The target is a transposable element protein from Penicillium, possibly a single domain of it.

Target sequence: MKLILSHHHHTSITMPSTQLTQVPQSVLDLSGDLEELVYTKAAIGIYDRTMLAIVNPTTTPMELNLHHGSWLQAKSKVASLHRSIVADFNRLPRQMKRTFVRANRLTLSEHGFRPSADNLEITRPGSRRAIALL

Starting binder: MANIKNMDDDEIEEFASAVAKRLQAHKDNPEMVEVITNTLGDLALALDSKEKQKKLVRLFMEGLDDETREEYKRKAREVFKDDPELMKVLDE

Predicted structure:
């Protein structure tokens, strides 16, 4: 049984067609960043529950501060991954950009990325929310 | 299963009351007051609507005695300094 928090991931990220000798590093970087985003957002859901320790009368300040810090770190990591995914996408060869968007349209949309009509650009999610966190 | 950002109005009221009781019980412990104030502030900002955020902060403050509420407000201004709507709630 594989849990969403385990490091044994079942990725939903579809690699662009890679039939020949090797996958470009930019494709590996993008796929890895997107996998990490999916994992990190799932972990935030678990941290949301541990933040309820704030109402637990036996929770020490140190314990609450650790939960709070982990929760903040995960949210900050999501914001950083949003930027890295756009950067990694921009490094893809033109043909790979279109292929990647077609192969991963649902995952990109589920995580708030908006592809352009020609599939050569993506817009990162939550620009106003990301600015507010700065 | 509770998800903080998806709390409905009744869950927000129960949560606010519970956190206020927690802060009030520890009013003389500066370390606990600081941690609760910062944590609750960030939790409030994570709620998925401004109206829920305002509701959480109002109900939380209503659960504090006057002295504790004024001390909370002083600290909370730093937490909400970039949010004019929540700053107004502190000044109500």
């Amino acid at each position: 049984m594989k849990l969403i928090l385990s490091h044994h991931h079942h990725t939903s990220i579809t690699m662009p067609s890679t039939q020949l000798t090797q996958v470009p590093q930019s494709v590996l970087d993008l796929s890895g960043d997107l996998e990490e985003l999916v994992y990190t957002k799932a972990a935030i859901g678990i941290y949301d529950r541990t933040m309820l320790a704030i109402v637990n009368p036996t929770t020490t300040p140190m314990e609450l501060n650790l939960h709070h810090g982990s929760w903040l770190q995960a949210k900050s990591k999501v914001a950083s991954l949003h930027r890295s995914i756009v950067a990694d996408f921009n490094r893809l060869p033109r043909q790979m950009k279109r292929t990647f968007v077609r192969a991963n349209r649902l995952t990109l949309s589920e995580h708030g990325f908006r592809p352009s009509a020609d599939n050569l650009e993506i817009t990162r999610p939550g620009s106003r929310r990301a600015i507010a966190l700065l | 299963m509770a998800n903080i950002k998806n709390m409905d109005d009744d869950e927000i009221e129960e949560f606010a009351s519970a956190v206020a009781k927690r802060l009030q019980a520890h009013k003389d412990n500066p370390e606990m007051v600081e941690v609760i104030t910062n944590t609750l502030g960030d939790l409030a900002l994570a709620l998925d609507s401004k109206e829920k955020q305002k509701k959480l902060v109002r109900l939380f403050m209503e659960g504090l005695d006057d002295e504790t509420r004024e001390e909370y407000k002083r600290k909370a201004r730093e937490v909400f300094k970039d949010d004019p709507e929540l700053m107004k709630v502190l000044d109500e």

All structures and binding outcomes here are predicted from models of the complex, not measured.

## Round 1: R22Q/M32K/L40F

Binder Arg22 hydrogen-bonds to the target backbone at Ile54, Asn56 and Thr59; binder Met32 contacts target Thr60 and Pro61, while Leu40 grazes target Ile54. The calculation favors the substitutions, making this the working design. Gln22 rests against target Val55 and Pro57, Phe40 stays peripheral, and Lys32 bonds to the Thr59 backbone, perhaps compensating for the arginine.

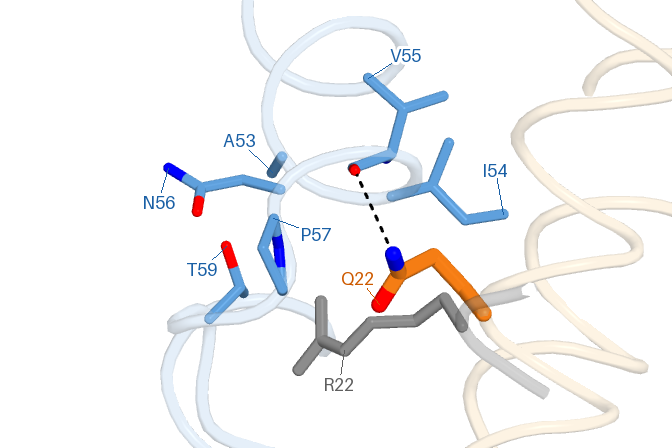
R22Q beside target Ile54 to Pro57 and Thr59, with the old side chain gray, the new one orange and the target blue. Dashes in these pictures mark polar contacts in a single prediction; the text counts only contacts that most of the models share.

## Round 2: M1L/L43F

Binder Met1 touches target Met51, and Leu43 sits against target Thr50, Met51, Ile54 and Trp71. The predicted effect is strongly negative. No reliable pose emerges, so crowding by the phenyl ring is only a conjecture.

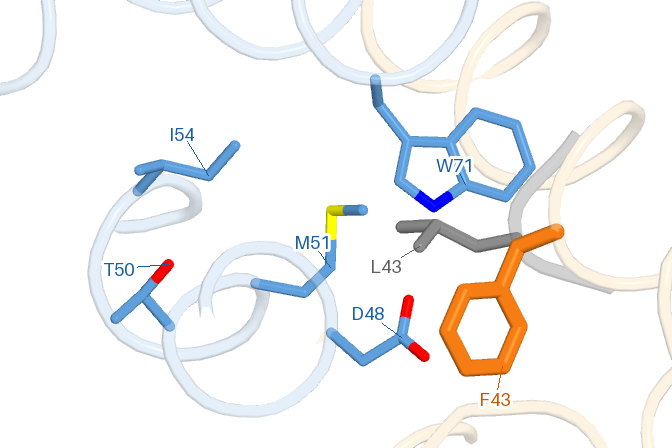
L43F among target Thr50, Met51, Ile54 and Trp71.

## Round 3: Q22N/K32W

Binder Gln22 lies against target Val55 and Pro57, and Lys32 bonds to the target's Thr59 backbone. This pair is favored by the calculation and carried forward. Asn22 hydrogen-bonds to the target's Ile54 backbone, while Trp32 covers target Thr59, Thr60, Pro61 and Leu64. Both the polar bond and the broad ring surface plausibly contribute.

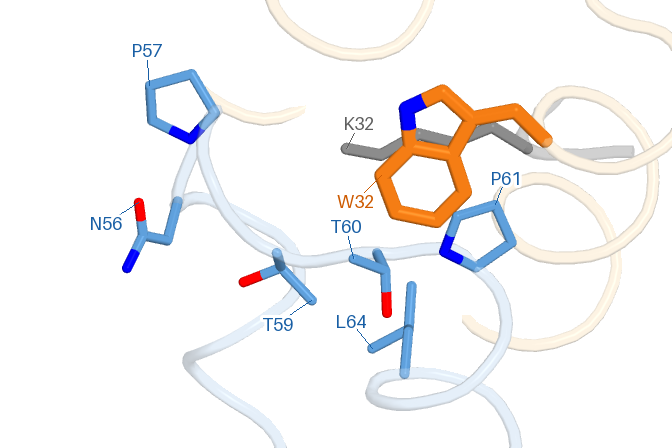
K32W beside target Thr59, Thr60, Pro61 and Leu64.

## Round 4: N22I/N38T/L45E

Binder Asn22 bonds to the target's Ile54 backbone, Asn38 brushes target His68, and Leu45 has no persistent partner. The calculation strongly disfavors the set. Ile22 cannot form the side-chain hydrogen bond and gains little packing, a likely cost; binder Thr38 and Glu45 add no firm contact.

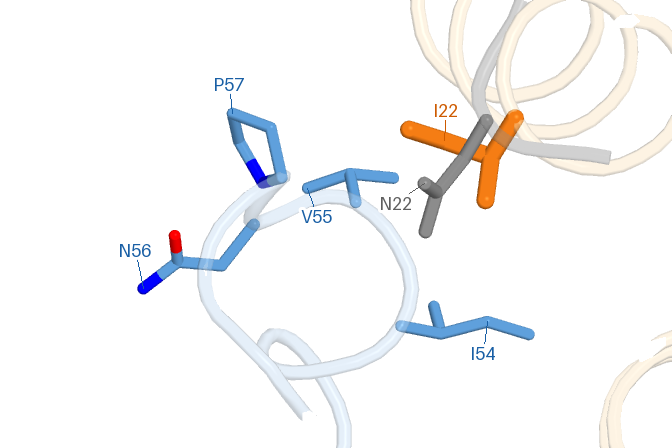
N22I near target Ile54, Val55 and Pro57.

## Round 5: E31F/A46W

On the binder's second helix, Glu31 contacts target Pro61 and Ala46 contacts target Trp71. The predicted effect is neutral, and the working design stands. Phe31 keeps Pro61, while Trp46 also reaches target Ile44 and Lys75 and hydrogen-bonds to target Asp48. The contacts do not explain why this brings no gain.

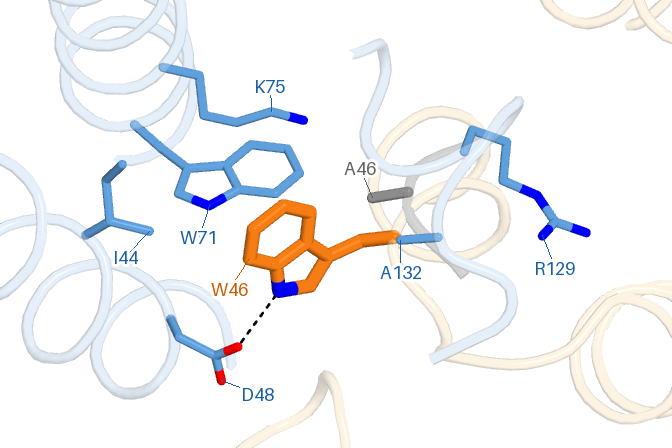
A46W beside target Ile44, Asp48, Trp71 and Lys75.

## Round 6: N3D/A46R/D48Y

Binder Asn3 skims target Asp48, Ala46 meets target Trp71, and the binder's own Asp48 makes no lasting contact. The set is disfavored by the calculation. Binder Asp3 and Tyr48 find no partner. Arg46 lies on target Trp71 and Leu72, where its charge may be unwelcome near target Lys75.

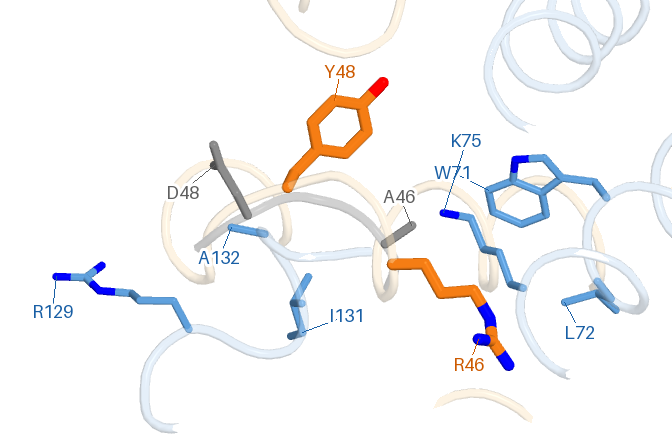
A46R/D48Y with target Trp71, Leu72 and Lys75.

## Round 7: A2E/A46D

Binder Ala2 has no regular target contact, and Ala46 rests on target Trp71. Here the predicted effect is positive, giving a new working design. Glu2 only grazes target Arg49, but Asp46 keeps Trp71 and forms a salt bridge with target Lys75. That bridge probably outweighs repulsion from nearby target Asp48.

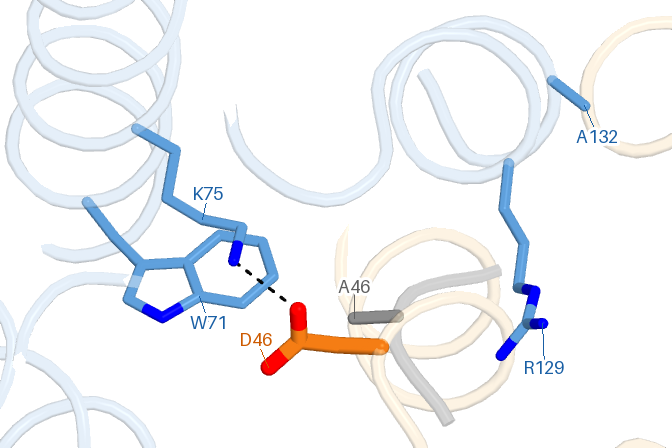
A46D beside target Trp71 and Lys75.

## Round 8: E2S/N22R/D48E

Binder Glu2 brushes target Arg49, Asn22 bonds to the target's Ile54 backbone, and binder Asp48 has no steady partner. The calculation disfavors the combination. Ser2 and Glu48 contribute little contact, while Arg22 regains its original backbone bonds, so more hydrogen bonds do not guarantee improvement. Lost packing of binder Ile4 on target Leu52 may matter.

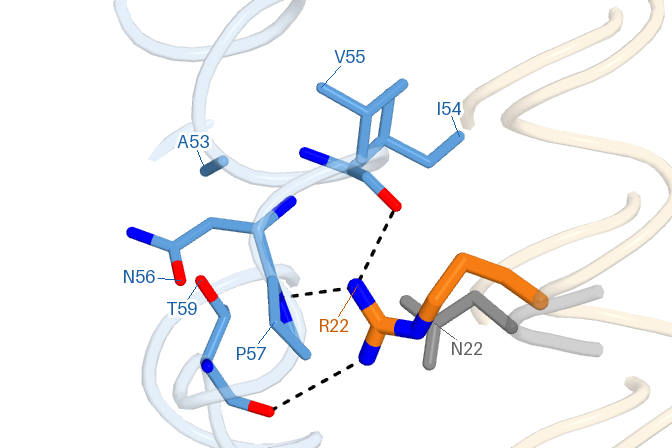
N22R beside target Ile54, Asn56 and Thr59.

## Round 9: N22H/E31F

Binder Asn22 holds the target's Ile54 backbone, and Glu31 touches target Pro61. The predicted effect is sharply negative. The model yields no trustworthy pose; since Phe31 was tolerated in round 5, His22 is the likelier cause.

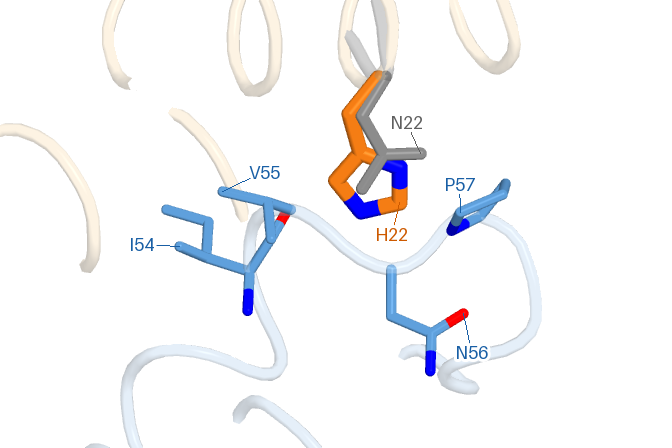
N22H, laid onto the earlier pose, near target Ile54 to Pro57.

## Round 10: N3F/V35I/T39V

Binder Asn3 grazes target Asp48, and Val35 contacts target Leu64 and Asn65. Binder Thr39 lies among target Met51, Ile54, Leu64 and His68, hydrogen-bonding to the histidine. Favored by the calculation, this variant becomes the working design. Phe3 meets target Leu52 and bonds through its backbone to target Asp48; Ile35 contacts target Pro61 and Leu64. Val39 keeps the threonine's neighbors without its hydrogen bond. Nonpolar side chains seem to suit this largely hydrophobic face, though none can be credited alone.

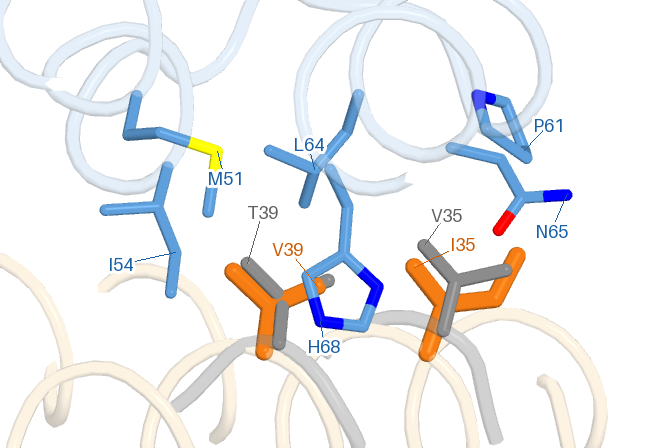
T39V/V35I against target Met51, Ile54, Pro61, Leu64 and His68.

## Round 11: D42E/L43M

Binder Asp42 hydrogen-bonds to target His68 and touches target Trp71; Leu43 contacts target Met51 and Trp71. The calculation weighs heavily against this pair. Glu42 touches His68 without the bond, and both new residues lose Trp71, suggesting that longer, more flexible side chains fit poorly here.

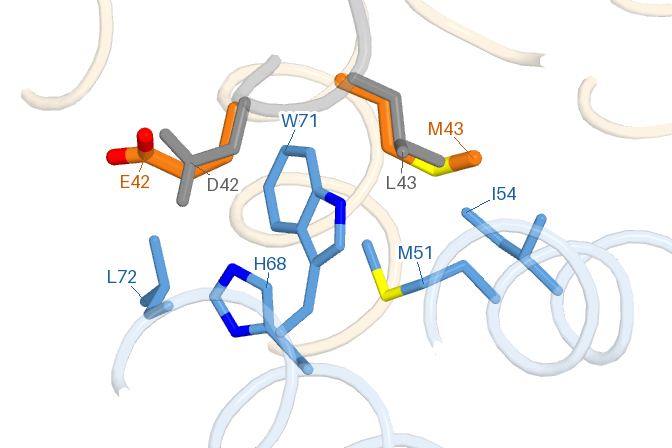
D42E/L43M near target Met51, Ile54, His68 and Trp71.

## Round 12: E2A/F3E/N38L

Binder Glu2 now contacts target Ile44 and Asp48, Phe3 engages target Asp48 and Leu52, and Asn38 skims target His68. The predicted effect is negative. Leu38 settles against His68, but Ala2 and Glu3 lose their predecessors' contacts, and binder Ile4 and Lys5 lose their backbone bonds to target Asp48. A loosened N-terminal loop is the probable cost.

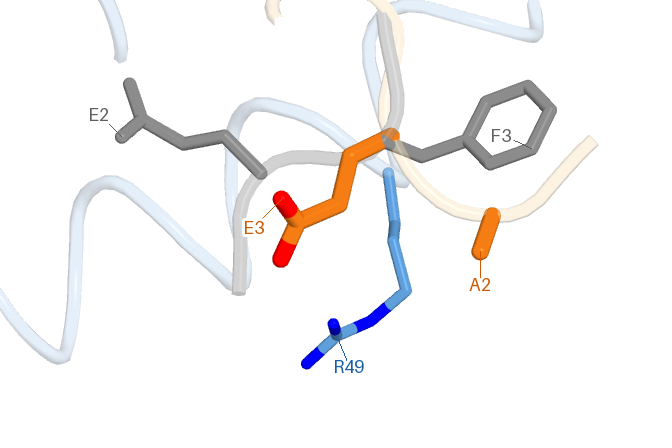
E2A/F3E near target Arg49, with the old binder laid onto the new pose.

## Round 13: N22M/I35L

Binder Asn22 bonds to the target's Ile54 backbone, and Ile35 rests on target Pro61 and Leu64. These substitutions are disfavored by the calculation. Leu35 keeps its partners and adds target Asn65, whereas Met22 trades the hydrogen bond for contact with target Val55 and Asn56, apparently a poor exchange.

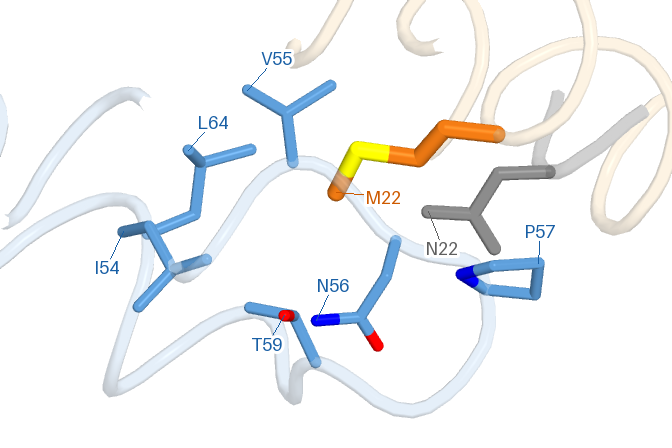
N22M beside target Ile54, Val55 and Asn56.

## Round 14: F15K/E31Q

Phe15, on the binder's first helix, covers target Leu52, Ile54 and Val55, while Glu31 meets target Pro61. A large negative effect is predicted. Lys15 retains only Leu52, and Gln31 leaves Pro61. Replacing a ring with a charged side chain on this hydrophobic patch is probably the main penalty.

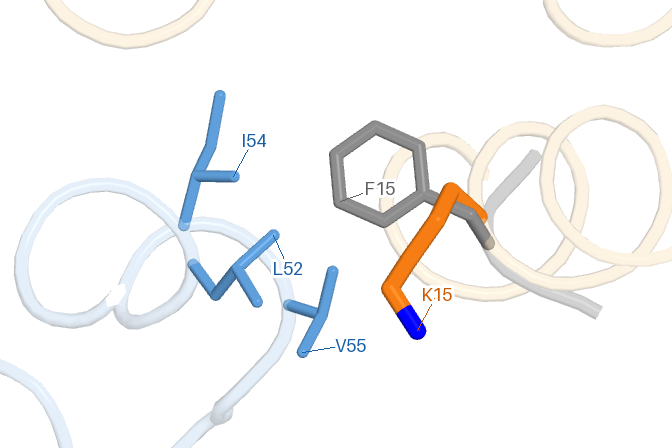
F15K facing target Leu52, Ile54 and Val55.

## Round 15: A18G/E31L

Binder Ala18 sits against target Val55, and Glu31 against target Pro61. The pair is strongly disfavored by the calculation. Both contacts fade and the pose shifts. Glycine removes the contacting methyl group and may also destabilize the binder's helix.

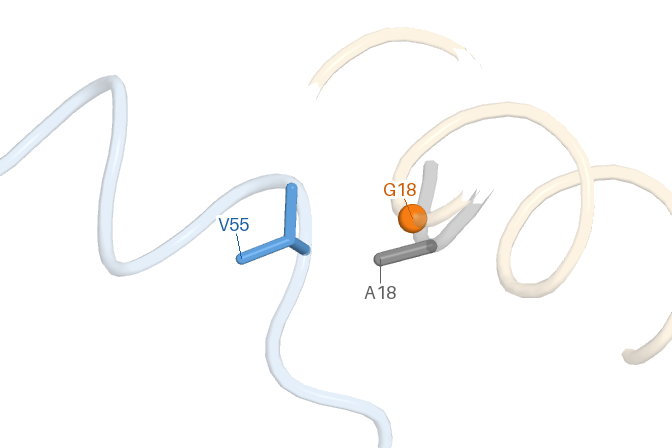
A18G opposite target Val55.

## Round 16: N22W/I35M/V39I

Binder Asn22 bonds to the target's Ile54 backbone, Ile35 contacts target Pro61 and Leu64, and Val39 lies among target Met51, Ile54, Leu64 and His68. The predicted effect is markedly negative. Trp22 bonds to the target's Asn56 backbone instead, Met35 loses Pro61, and Ile39 loses Met51 and Ile54. The added bulk may prevent the helices from seating closely.

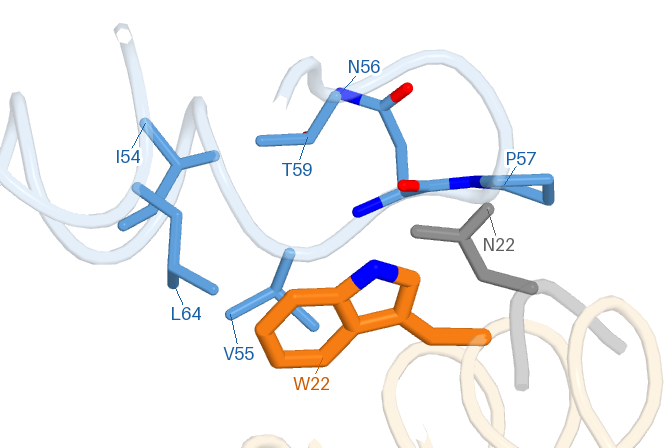
N22W beside target Val55, Asn56 and Leu64.

## Round 17: K5A/W32F

Binder Lys5 bonds through its backbone to target Asp48, and Trp32 spans target Thr59, Thr60, Pro61 and Leu64. The calculation is essentially indifferent, so the working design is retained. Ala5 preserves the bond, which needs no side chain, and Phe32 keeps Thr60 and Pro61, suggesting that a smaller ring suffices.

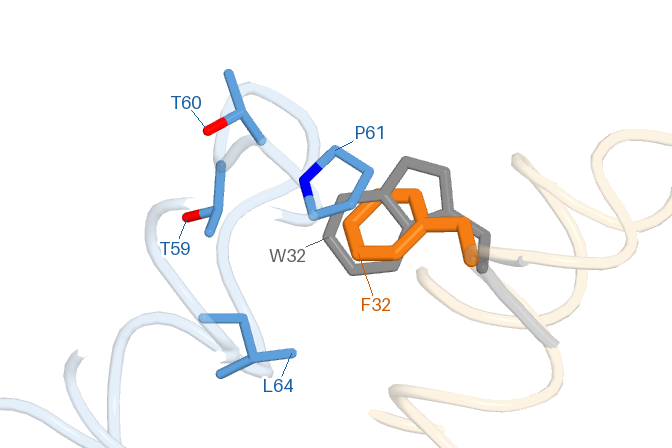
W32F beside target Thr59, Thr60, Pro61 and Leu64.

## Round 18: M1R/A18D/E31I

Binder Met1 grazes target Gly45, Ala18 contacts target Val55, and Glu31 touches target Pro61. The calculation strongly disfavors this set. Arg1 remains marginal and Ile31 loses Pro61. Asp18 places a carboxylate against nonpolar Val55, probably shedding water without gaining a polar partner.

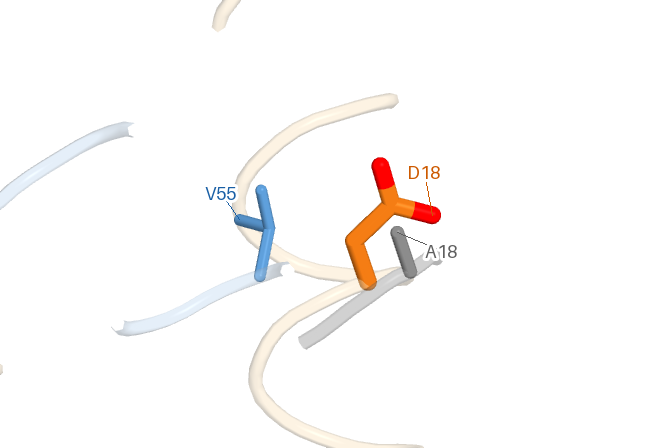
A18D against target Val55.

## Round 19: I4D/L43I

Binder Ile4 contacts target Asp48, Met51 and Leu52, with a backbone bond to the aspartate; Leu43 meets target Met51 and Trp71. The predicted effect is strongly negative. Ile43 keeps its partners and adds target Ile54, but Asp4 nearly disengages and the pose moves. Lost hydrophobic packing and repulsion from target Asp48 are the likely reasons.

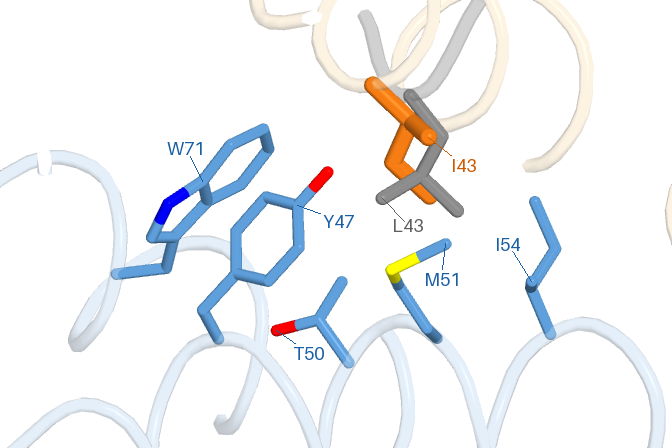
L43I among target Met51, Ile54 and Trp71.

## Design and target preferences

The best design is that of round 10, carrying A2E/N3F/R22N/M32W/V35I/T39V/L40F/A46D. The calculation strongly favors it over the start and models its interface confidently.

Final binder: MEFIKNMDDDEIEEFASAVAKNLQAHKDNPEWVEIITNVFGDLALDLDSKEKQKKLVRLFMEGLDDETREEYKRKAREVFKDDPELMKVLDE

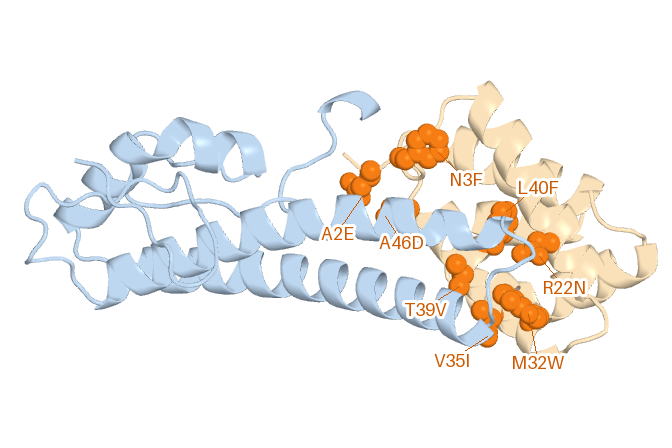
The final complex, with the target pale blue, the binder pale orange and side chains that differ from the start as orange spheres.

The predictions favor nonpolar coverage of target Met51, Leu52, Ile54 and Val55 by binder Phe3, Ile4, Phe15, Ala18 and Val19. Along the binder's second helix, they favor an aromatic ring at 32 by target Pro61, compact aliphatic residues at 35 and 39 by target Leu64, and Leu43 between target Met51 and Trp71. The preferred polar contacts join binder Asn22 to the target's Ile54 backbone, binder Asp42 to target His68, binder Asp46 to target Lys75, and the binder's N-terminal backbone to target Asp48.

Since substitutions were always combined, individual preferences remain inferences. The predictions argue against charges at binder positions 4, 15 and 18, glycine at 18, arginine at 46, longer side chains at 42 and 43, and bulky or nonpolar replacements for Asn22.